The target is a DUF3006 domain-containing protein, or possibly one domain of it: MTEEVRCWLVERDFYDEDLVTLVYATPDGSRHVTQQRSTALLMKESVTAAIDVERDRLTAVTEDERERYAREAKRMASSHDPDDDV

The binder is a nanobody, which starts as: QLQLVESGGGLVQAGGSLRLSCTASGFTAAMGWFRQGPGKEREFVASIDLYPGDTYYADSVKGRFTISRDNAKNTLYLQMNSLKSEDTAVYYCAATKRLFPSLLTKEEGYDYWGKGTRVTVSS

The predicted pose of the binder on its target:
């Protein structure tokens, strides 16, 4: 599969003062991808509201998180263009 | 386990001011205040996130309450001015390390909760 899927920022997970994991999810909340940033870099440079990711690189969202991620992704998509800084 | 301890509650006359504090035992990505008045559901009051550093307020407190945090002390503050009898409640500090942008004004966005501090506004 070479198809790309649009994923929207749904979470910033701050493990500690130094490292944050950004979570991007599909609008239905079923699949996701993560990126890591230093906290210092994130505070200096924003990221975009969405990214386009090859479907093969997406991982299934756990059942417990699907509804939350779907809600977050849909809200992000309704309030931003994909290239908006967030 | 992250722990949150509120302080600063008390009895105050309407029109008066009070400042609440909440000290976290460690790092937090966002913190907020919720309150539960007599016979009411707990409601959002104000929150502040570490990134991008925005503040959020319930409509009922905008212009009267100010949220702030001192990151060096891991301490959250709520300055409450022009207090009304409707502000009588137990005020809860809440915090999270997992920041969901749309949940910063909702209870479900916060994983850690204090025991609350009581504020009574007399007429």
């Amino acid at each position: 599969m070479t198809e790309e899927v649009r994923c929207w920022l749904v979470e910033r997970d701050f493990y500690d003062e130094d490292l944050v994991t950004l979570v991007y999810a599909t609008p239905d909340g079923s699949r996701h991808v993560t990126q890591q940033r230093s906290t210092a870099l994130l505070m200096k440079e924003s990221v975009t509201a969405a990214i386009d990711v090859e479907r093969d690189r997406l991982t299934a969202v756990t059942e417990d998180e699907r509804e939350r991620y779907a809600r977050e992704a849909k809200r992000m998509a309704s309030s931003h263009d994909p290239d908006d800084d967030v | 386990q992250l722990q949150l301890v509120e302080s600063g509650g008390g009895l105050v006359q309407a029109g008066g001011s009070l400042r609440l504090s909440c000290t976290a035992s460690g790092f937090t990505a966002a913190m907020g205040w919720f309150r539960q008045g007599p016979g009411k559901e707990r409601e959002f009051v104000a929150s502040i996130d570490l990134y991008p550093g925005d503040t959020y307020y319930a409509d009922s407190v905008k212009g009267r309450f100010t949220i702030s945090r001192d990151n060096a002390k891991n301490t959250l503050y709520l300055q409450m001015n022009s207090l009304k009898s409707e502000d009588t409640a137990v005020y809860y500090c809440a915090a999270t390390k997992r920041l969901f942008p749309s949940l910063l004004t909702k209870e479900e966005g916060y994983d850690y909760w204090g025991k609350g501090t009581r504020v009574t506004v007399s007429s």

Numbering runs sequentially along each chain, not by an antibody scheme. The target's site includes a strand carrying Glu11, Arg12 and Phe14, a helix carrying Arg68, Tyr69, Glu72 and Arg75, and a patch around Leu42.

Every structure and binding outcome here is a computed prediction, not a measurement. Each mutant is built from, and compared with, the best design so far, called the incumbent.

## Mutant 1

Problem: Binder Phe100 rests against target Glu11, Arg68, Tyr69 and Glu72. What does F100I do?

Solution: Predicted affinity rises, and this mutant becomes the incumbent. Ile100 keeps all those contacts except Tyr69, while binder Arg98 loses target Asp13 and its salt bridge to Glu65. A compact hydrophobic side chain may fit better here.

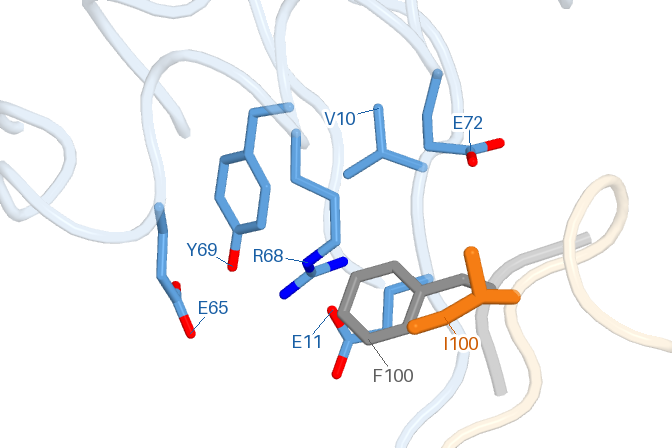
F100I beside target Glu11, Arg68, Tyr69 and Glu72, with the old side chain gray, the new orange and target residues blue. Throughout, dashed lines are the polar contacts of just the one model drawn; the text goes by what most predictions agree on, which may be fewer bonds.

## Mutant 2

Problem: Binder Phe27 touches target Phe14 and Glu17, while binder Ile100 touches target Glu11, Arg68 and Glu72. How does F27E with I100T fare?

Solution: The predicted effect is negative, and no reliable pose emerges. Both substitutions remove hydrophobic surface, but their effects cannot be separated.

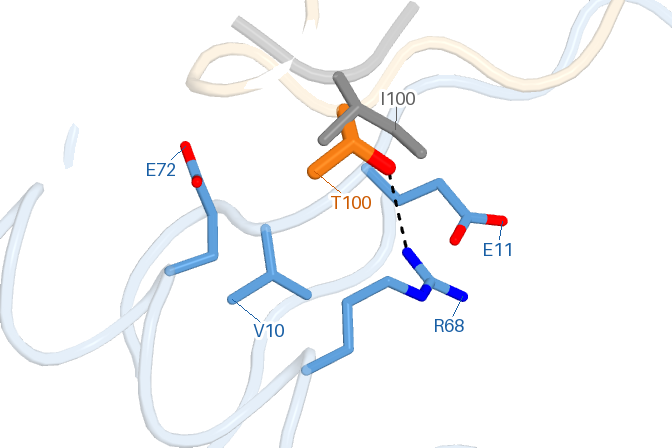
I100T beside target Glu11, Arg68 and Glu72.

## Mutant 3

Problem: Binder Lys97 shares a backbone hydrogen bond with target Phe14 and touches neighboring Tyr15. What follows from K97Y?

Solution: K97Y is predicted to improve binding and is carried forward. The backbone bond survives, the Tyr15 contact goes, and binder Pro52 reaches target Val86, so the benefit may be indirect.

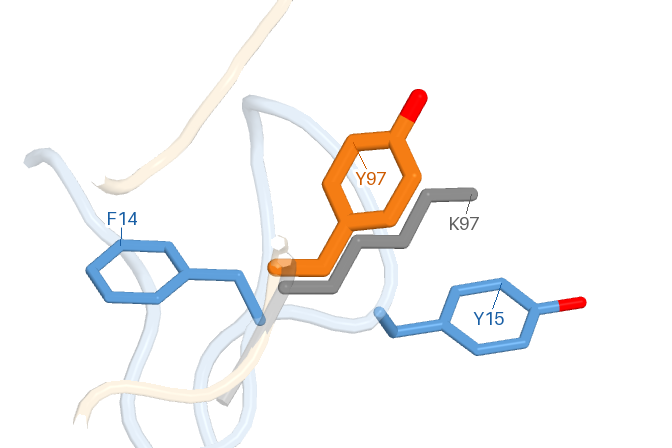
K97Y beside target Phe14 and Tyr15.

## Mutant 4

Problem: Binder Leu99 lies against target Arg12 and Phe14, pairing backbones with Arg12. What does L99Y do?

Solution: Predicted affinity falls sharply. No convincing pose is found, perhaps because this loop struggles to accommodate the larger ring.

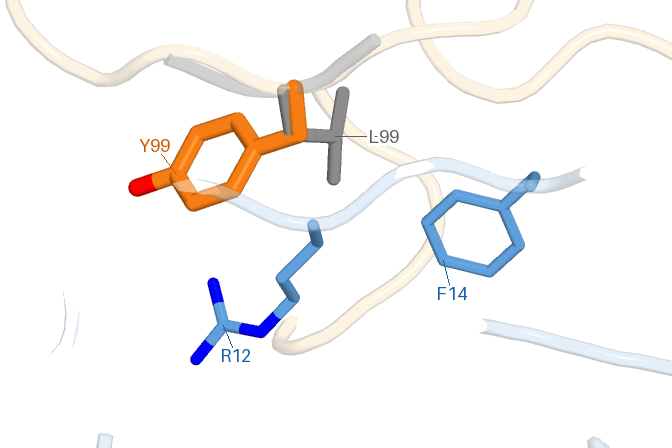
L99Y beside target Arg12 and Phe14.

## Mutant 5

Problem: Binder Tyr97 and Leu99 pair backbones with target Phe14 and Arg12, respectively. What if Y97K accompanies L99Y?

Solution: The predicted effect is strongly negative, again without a dependable pose. Restoring lysine does not rescue L99Y, suggesting that the trouble is not simply two nearby tyrosines.

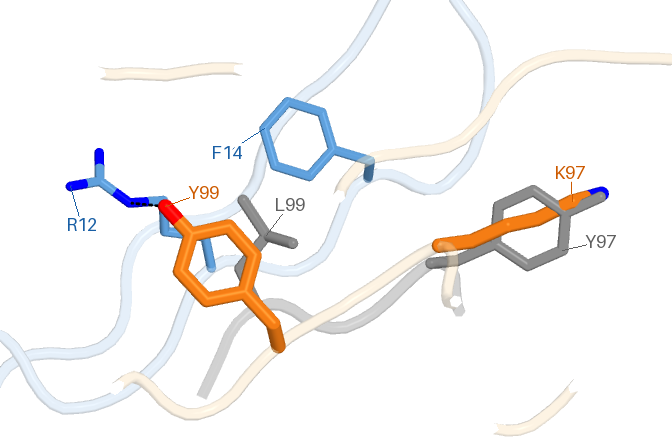
L99Y and Y97K beside target Arg12 and Phe14.

## Mutant 6

Problem: Binder Pro101 only grazes target Val10, Glu72 and Met76. What comes of P101D?

Solution: Predicted affinity is about unchanged, so the incumbent stays. Asp101 forms salt bridges with target Arg12 and Arg75. The costs of shedding water and losing proline's rigidity may offset them.

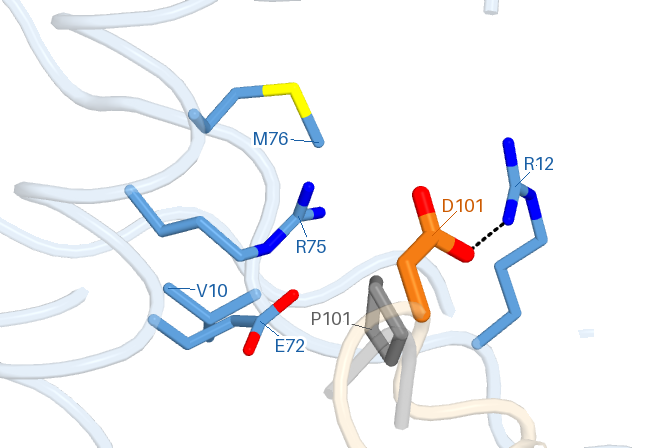
P101D beside target Arg12, Glu72 and Arg75.

## Mutant 7

Problem: Binder Ile100 contacts target Glu11, Arg68 and Glu72. With binder Tyr97 now present, how does the reversal I100F fare?

Solution: It is predicted to impair binding greatly, although Phe100 regains target Tyr69 and binder Arg98 again bridges to target Glu65. Those gains do not explain the result; shape may matter more.

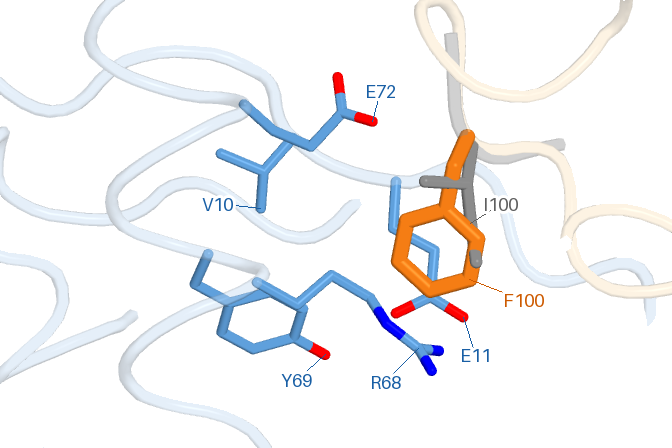
I100F beside target Glu11, Arg68, Tyr69 and Glu72.

## Mutant 8

Problem: Binder Phe27 leans on target Phe14, Asp16 and Glu17. What does F27T do?

Solution: Predicted affinity falls. Thr27 makes no lasting contact, probably because it lacks the ring's reach, and contacts gained elsewhere do not compensate.

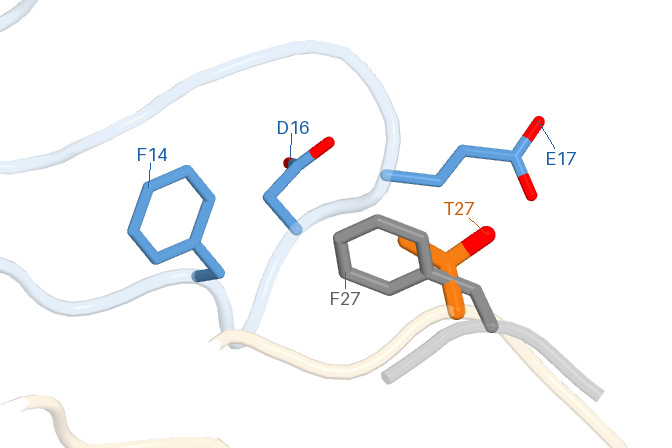
F27T beside target Phe14, Asp16 and Glu17.

## Mutant 9

Problem: Binder Pro52 touches target Val86. What follows from P52W?

Solution: The predicted effect is negative. Trp52 still touches Val86, but binder Phe27 loses target Asp16, and binder Leu99 stops packing against target Arg12. The bulky ring may shift the binder.

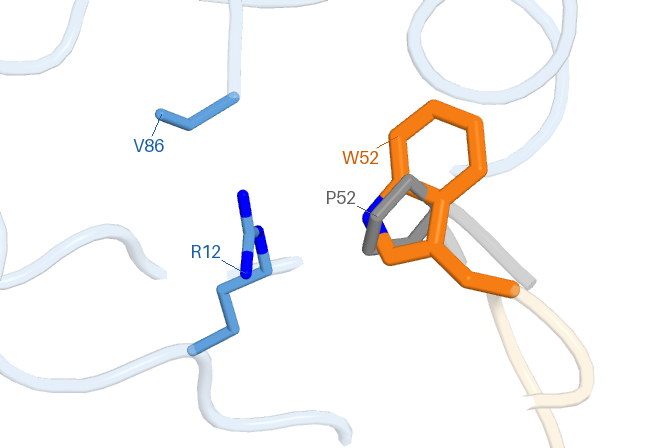
P52W beside target Arg12 and Val86.

## Mutant 10

Problem: Binder Leu99 sits against target Arg12 and Phe14, while binder Pro101 skims target Val10, Glu72 and Met76. What do L99Y and P101D do together?

Solution: Predicted affinity rises, and both substitutions join the incumbent. Tyr99 keeps leucine's packing and backbone bond, while Asp101 forms a salt bridge with target Arg12 despite nearby Glu72. Binder Ile100 gains target Tyr69, among other shifts. Alone, L99Y is strongly unfavorable and P101D neutral, so the benefit requires both. Perhaps replacing proline lets the loop accommodate tyrosine.

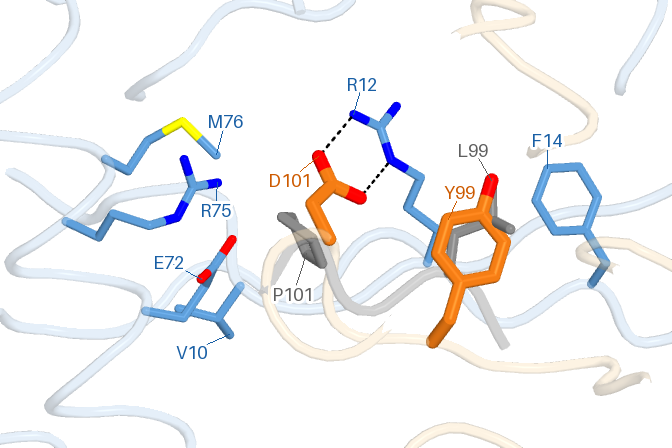
L99Y and P101D beside target Arg12, Phe14 and Glu72.

## Mutant 11

Problem: Binder Tyr99 covers target Arg12 and Phe14, and binder Ile100 meets target Glu11, Arg68, Tyr69 and Glu72. How does Y99E with I100Y fare?

Solution: The pair is predicted to impair binding severely. Glu99 keeps the backbone bond but loses packing against Arg12; Tyr100 hydrogen-bonds to Glu11 and Arg68 but loses Tyr69. Lost packing may outweigh the new bonds, though neither substitution is isolated.

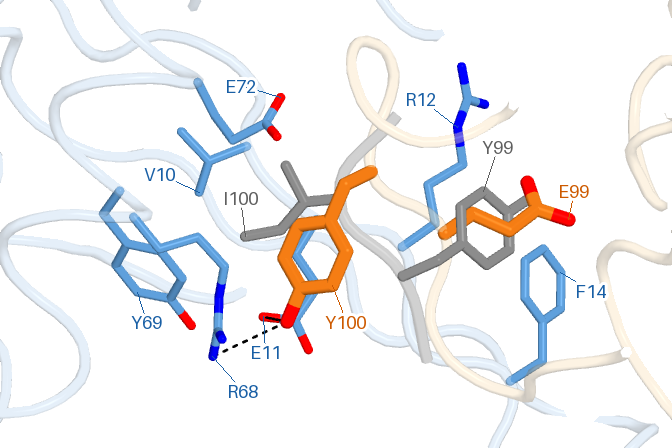
Y99E and I100Y beside target Glu11, Arg12, Phe14 and Arg68.

## Mutant 12

Problem: Binder Phe27 touches target Phe14, Asp16 and Glu17, and binder Tyr97 pairs backbones with Phe14. What comes of F27Y with Y97H?

Solution: The predicted effect is roughly neutral, and the incumbent stays. Both positions keep their contacts, plausibly because Tyr27 remains aromatic and His97 bonds through its backbone.

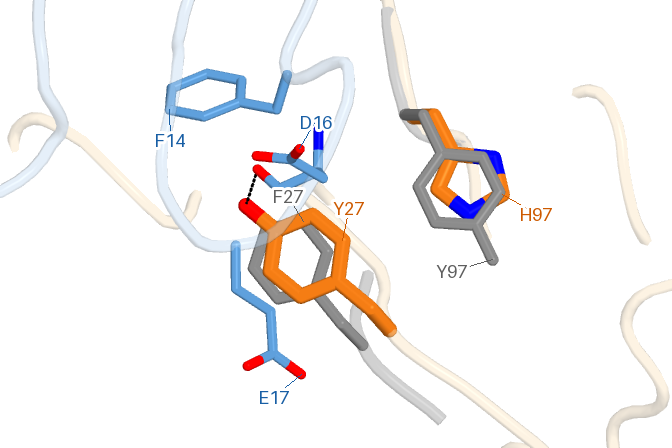
F27Y and Y97H beside target Phe14, Asp16 and Glu17.

## Mutant 13

Problem: Binder Ala29 rests on target Phe14. What does A29W do?

Solution: Predicted affinity falls steeply, and the binder cannot be placed reliably. Tryptophan probably overfills a space suited to a methyl group.

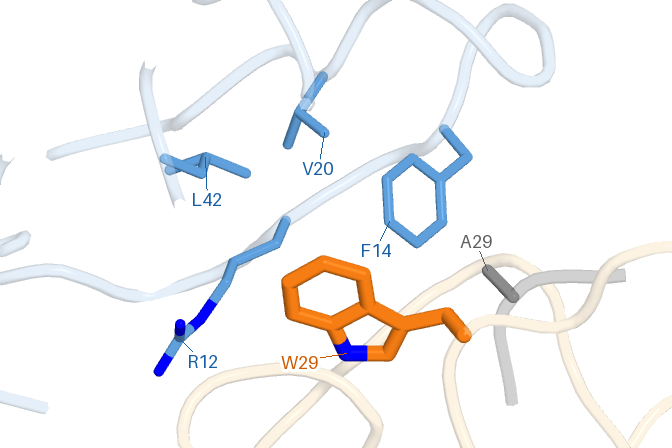
A29W beside target Arg12, Phe14, Val20 and Leu42.

## Mutant 14

Problem: Binder Tyr51 lies against target Leu42 and Val47. What follows from Y51Q?

Solution: The predicted effect is strongly negative. Gln51 only brushes target Arg12 and Leu42, binder Asp101 loses its salt bridge, and binder Ile100 loses target Tyr69. A ring on this hydrophobic patch may steady the wider interface.

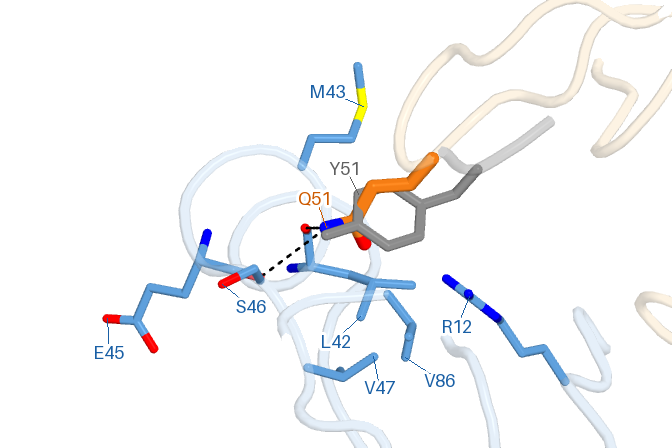
Y51Q beside target Arg12, Leu42 and Val47.

## Mutant 15

Problem: Binder Ser102 hydrogen-bonds to target Glu72 and touches target Arg75. How does S102V fare?

Solution: Predicted affinity falls a long way. Val102 still touches Arg75 but bonds to Glu72 through backbone instead. Serine's hydroxyl likely suits these charged neighbors better than a branched hydrocarbon does.

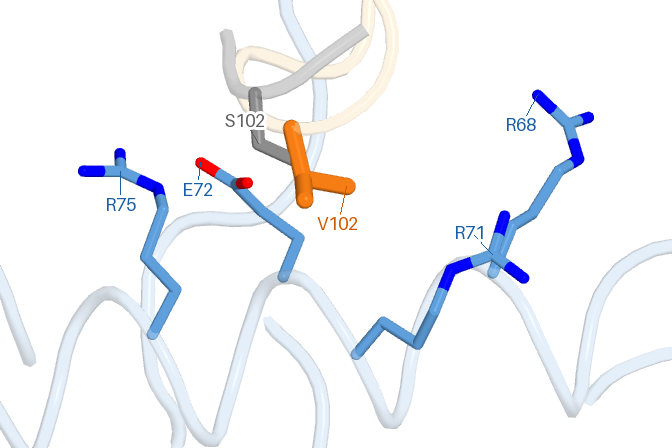
S102V beside target Glu72 and Arg75.

## Mutant 16

Problem: Binder Leu50 contacts target Phe14, while binder Leu103 hardly reaches target Arg68. What do L50M and L103D do together?

Solution: They are predicted to impair binding greatly. With no trustworthy pose, contacts cannot explain the loss or assign it to either substitution.

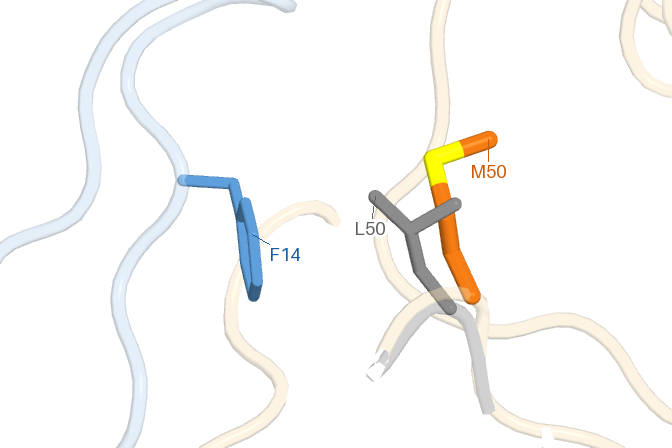
L50M beside target Phe14, with the mutant laid onto the earlier design's pose.

## Mutant 17

Problem: Binder Tyr97 pairs backbones with target Phe14. Binder Arg98 forms a salt bridge with target Glu11, touches target Asp13 and lies near target Arg68. What comes of Y97F with R98G?

Solution: A large negative effect is predicted. Phe97 keeps its bond, but Gly98 makes only glancing contact, and binder Tyr99 and Ile100 lose some packing. Losing arginine is the likelier cause, though it is not tested alone.

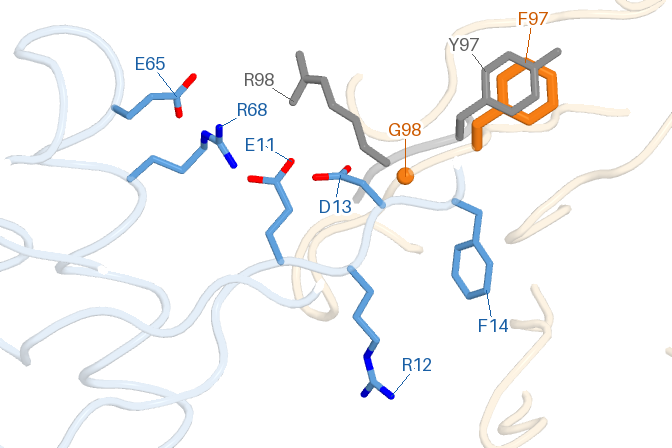
Y97F and R98G beside target Glu11, Asp13 and Phe14.

## Mutant 18

Problem: Binder Ala29 sits against target Phe14. How does A29G fare?

Solution: Predicted affinity falls. Gly29 holds no steady contact, suggesting that even a methyl group supplies useful packing here.

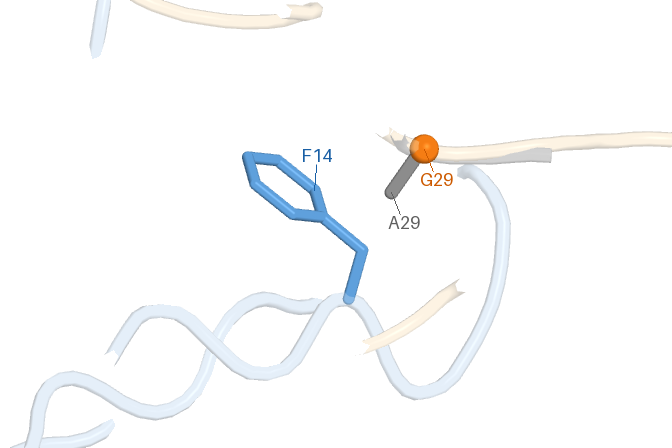
A29G beside target Phe14.

## What this target wants

The overall best is mutant 10, carrying K97Y, L99Y, F100I and P101D: QLQLVESGGGLVQAGGSLRLSCTASGFTAAMGWFRQGPGKEREFVASIDLYPGDTYYADSVKGRFTISRDNAKNTLYLQMNSLKSEDTAVYYCAATYRYIDSLLTKEEGYDYWGKGTRVTVSS

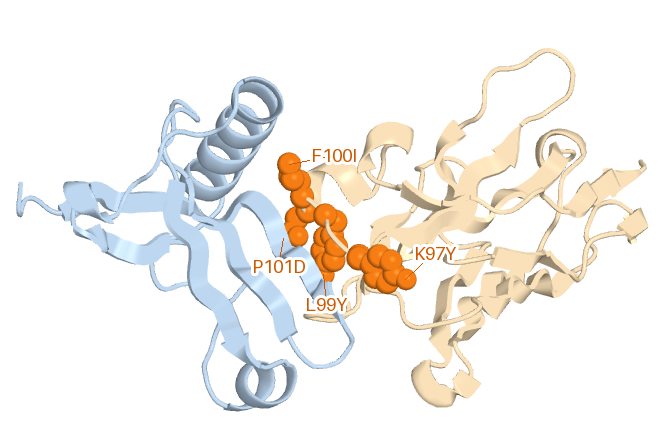
The final complex, with the target pale blue, the binder pale orange and side chains that differ from the start as orange spheres.

Its predicted affinity is far above that of the starting design, though the modeled interface is only moderately confident.

The predictions favor a binder loop that pairs backbones with the target strand at binder positions 97 and 99. Along that loop they favor tyrosine over lysine at 97, compact hydrophobic Ile100 between strand and helix, Ser102's hydroxyl toward target Glu72, and probably Arg98 opposite target Glu11. Tyr99 is favored only alongside Asp101, which bridges to target Arg12.

Elsewhere on the binder, they favor an aromatic ring at 27 and small Ala29 around target Phe14, Tyr51 on target Leu42 and Val47, and Pro52 beside target Val86. They disfavor tryptophan at 29 or 52, glycine at 29, phenylalanine at 100, valine at 102, and smaller polar replacements for the rings at 27 and 51.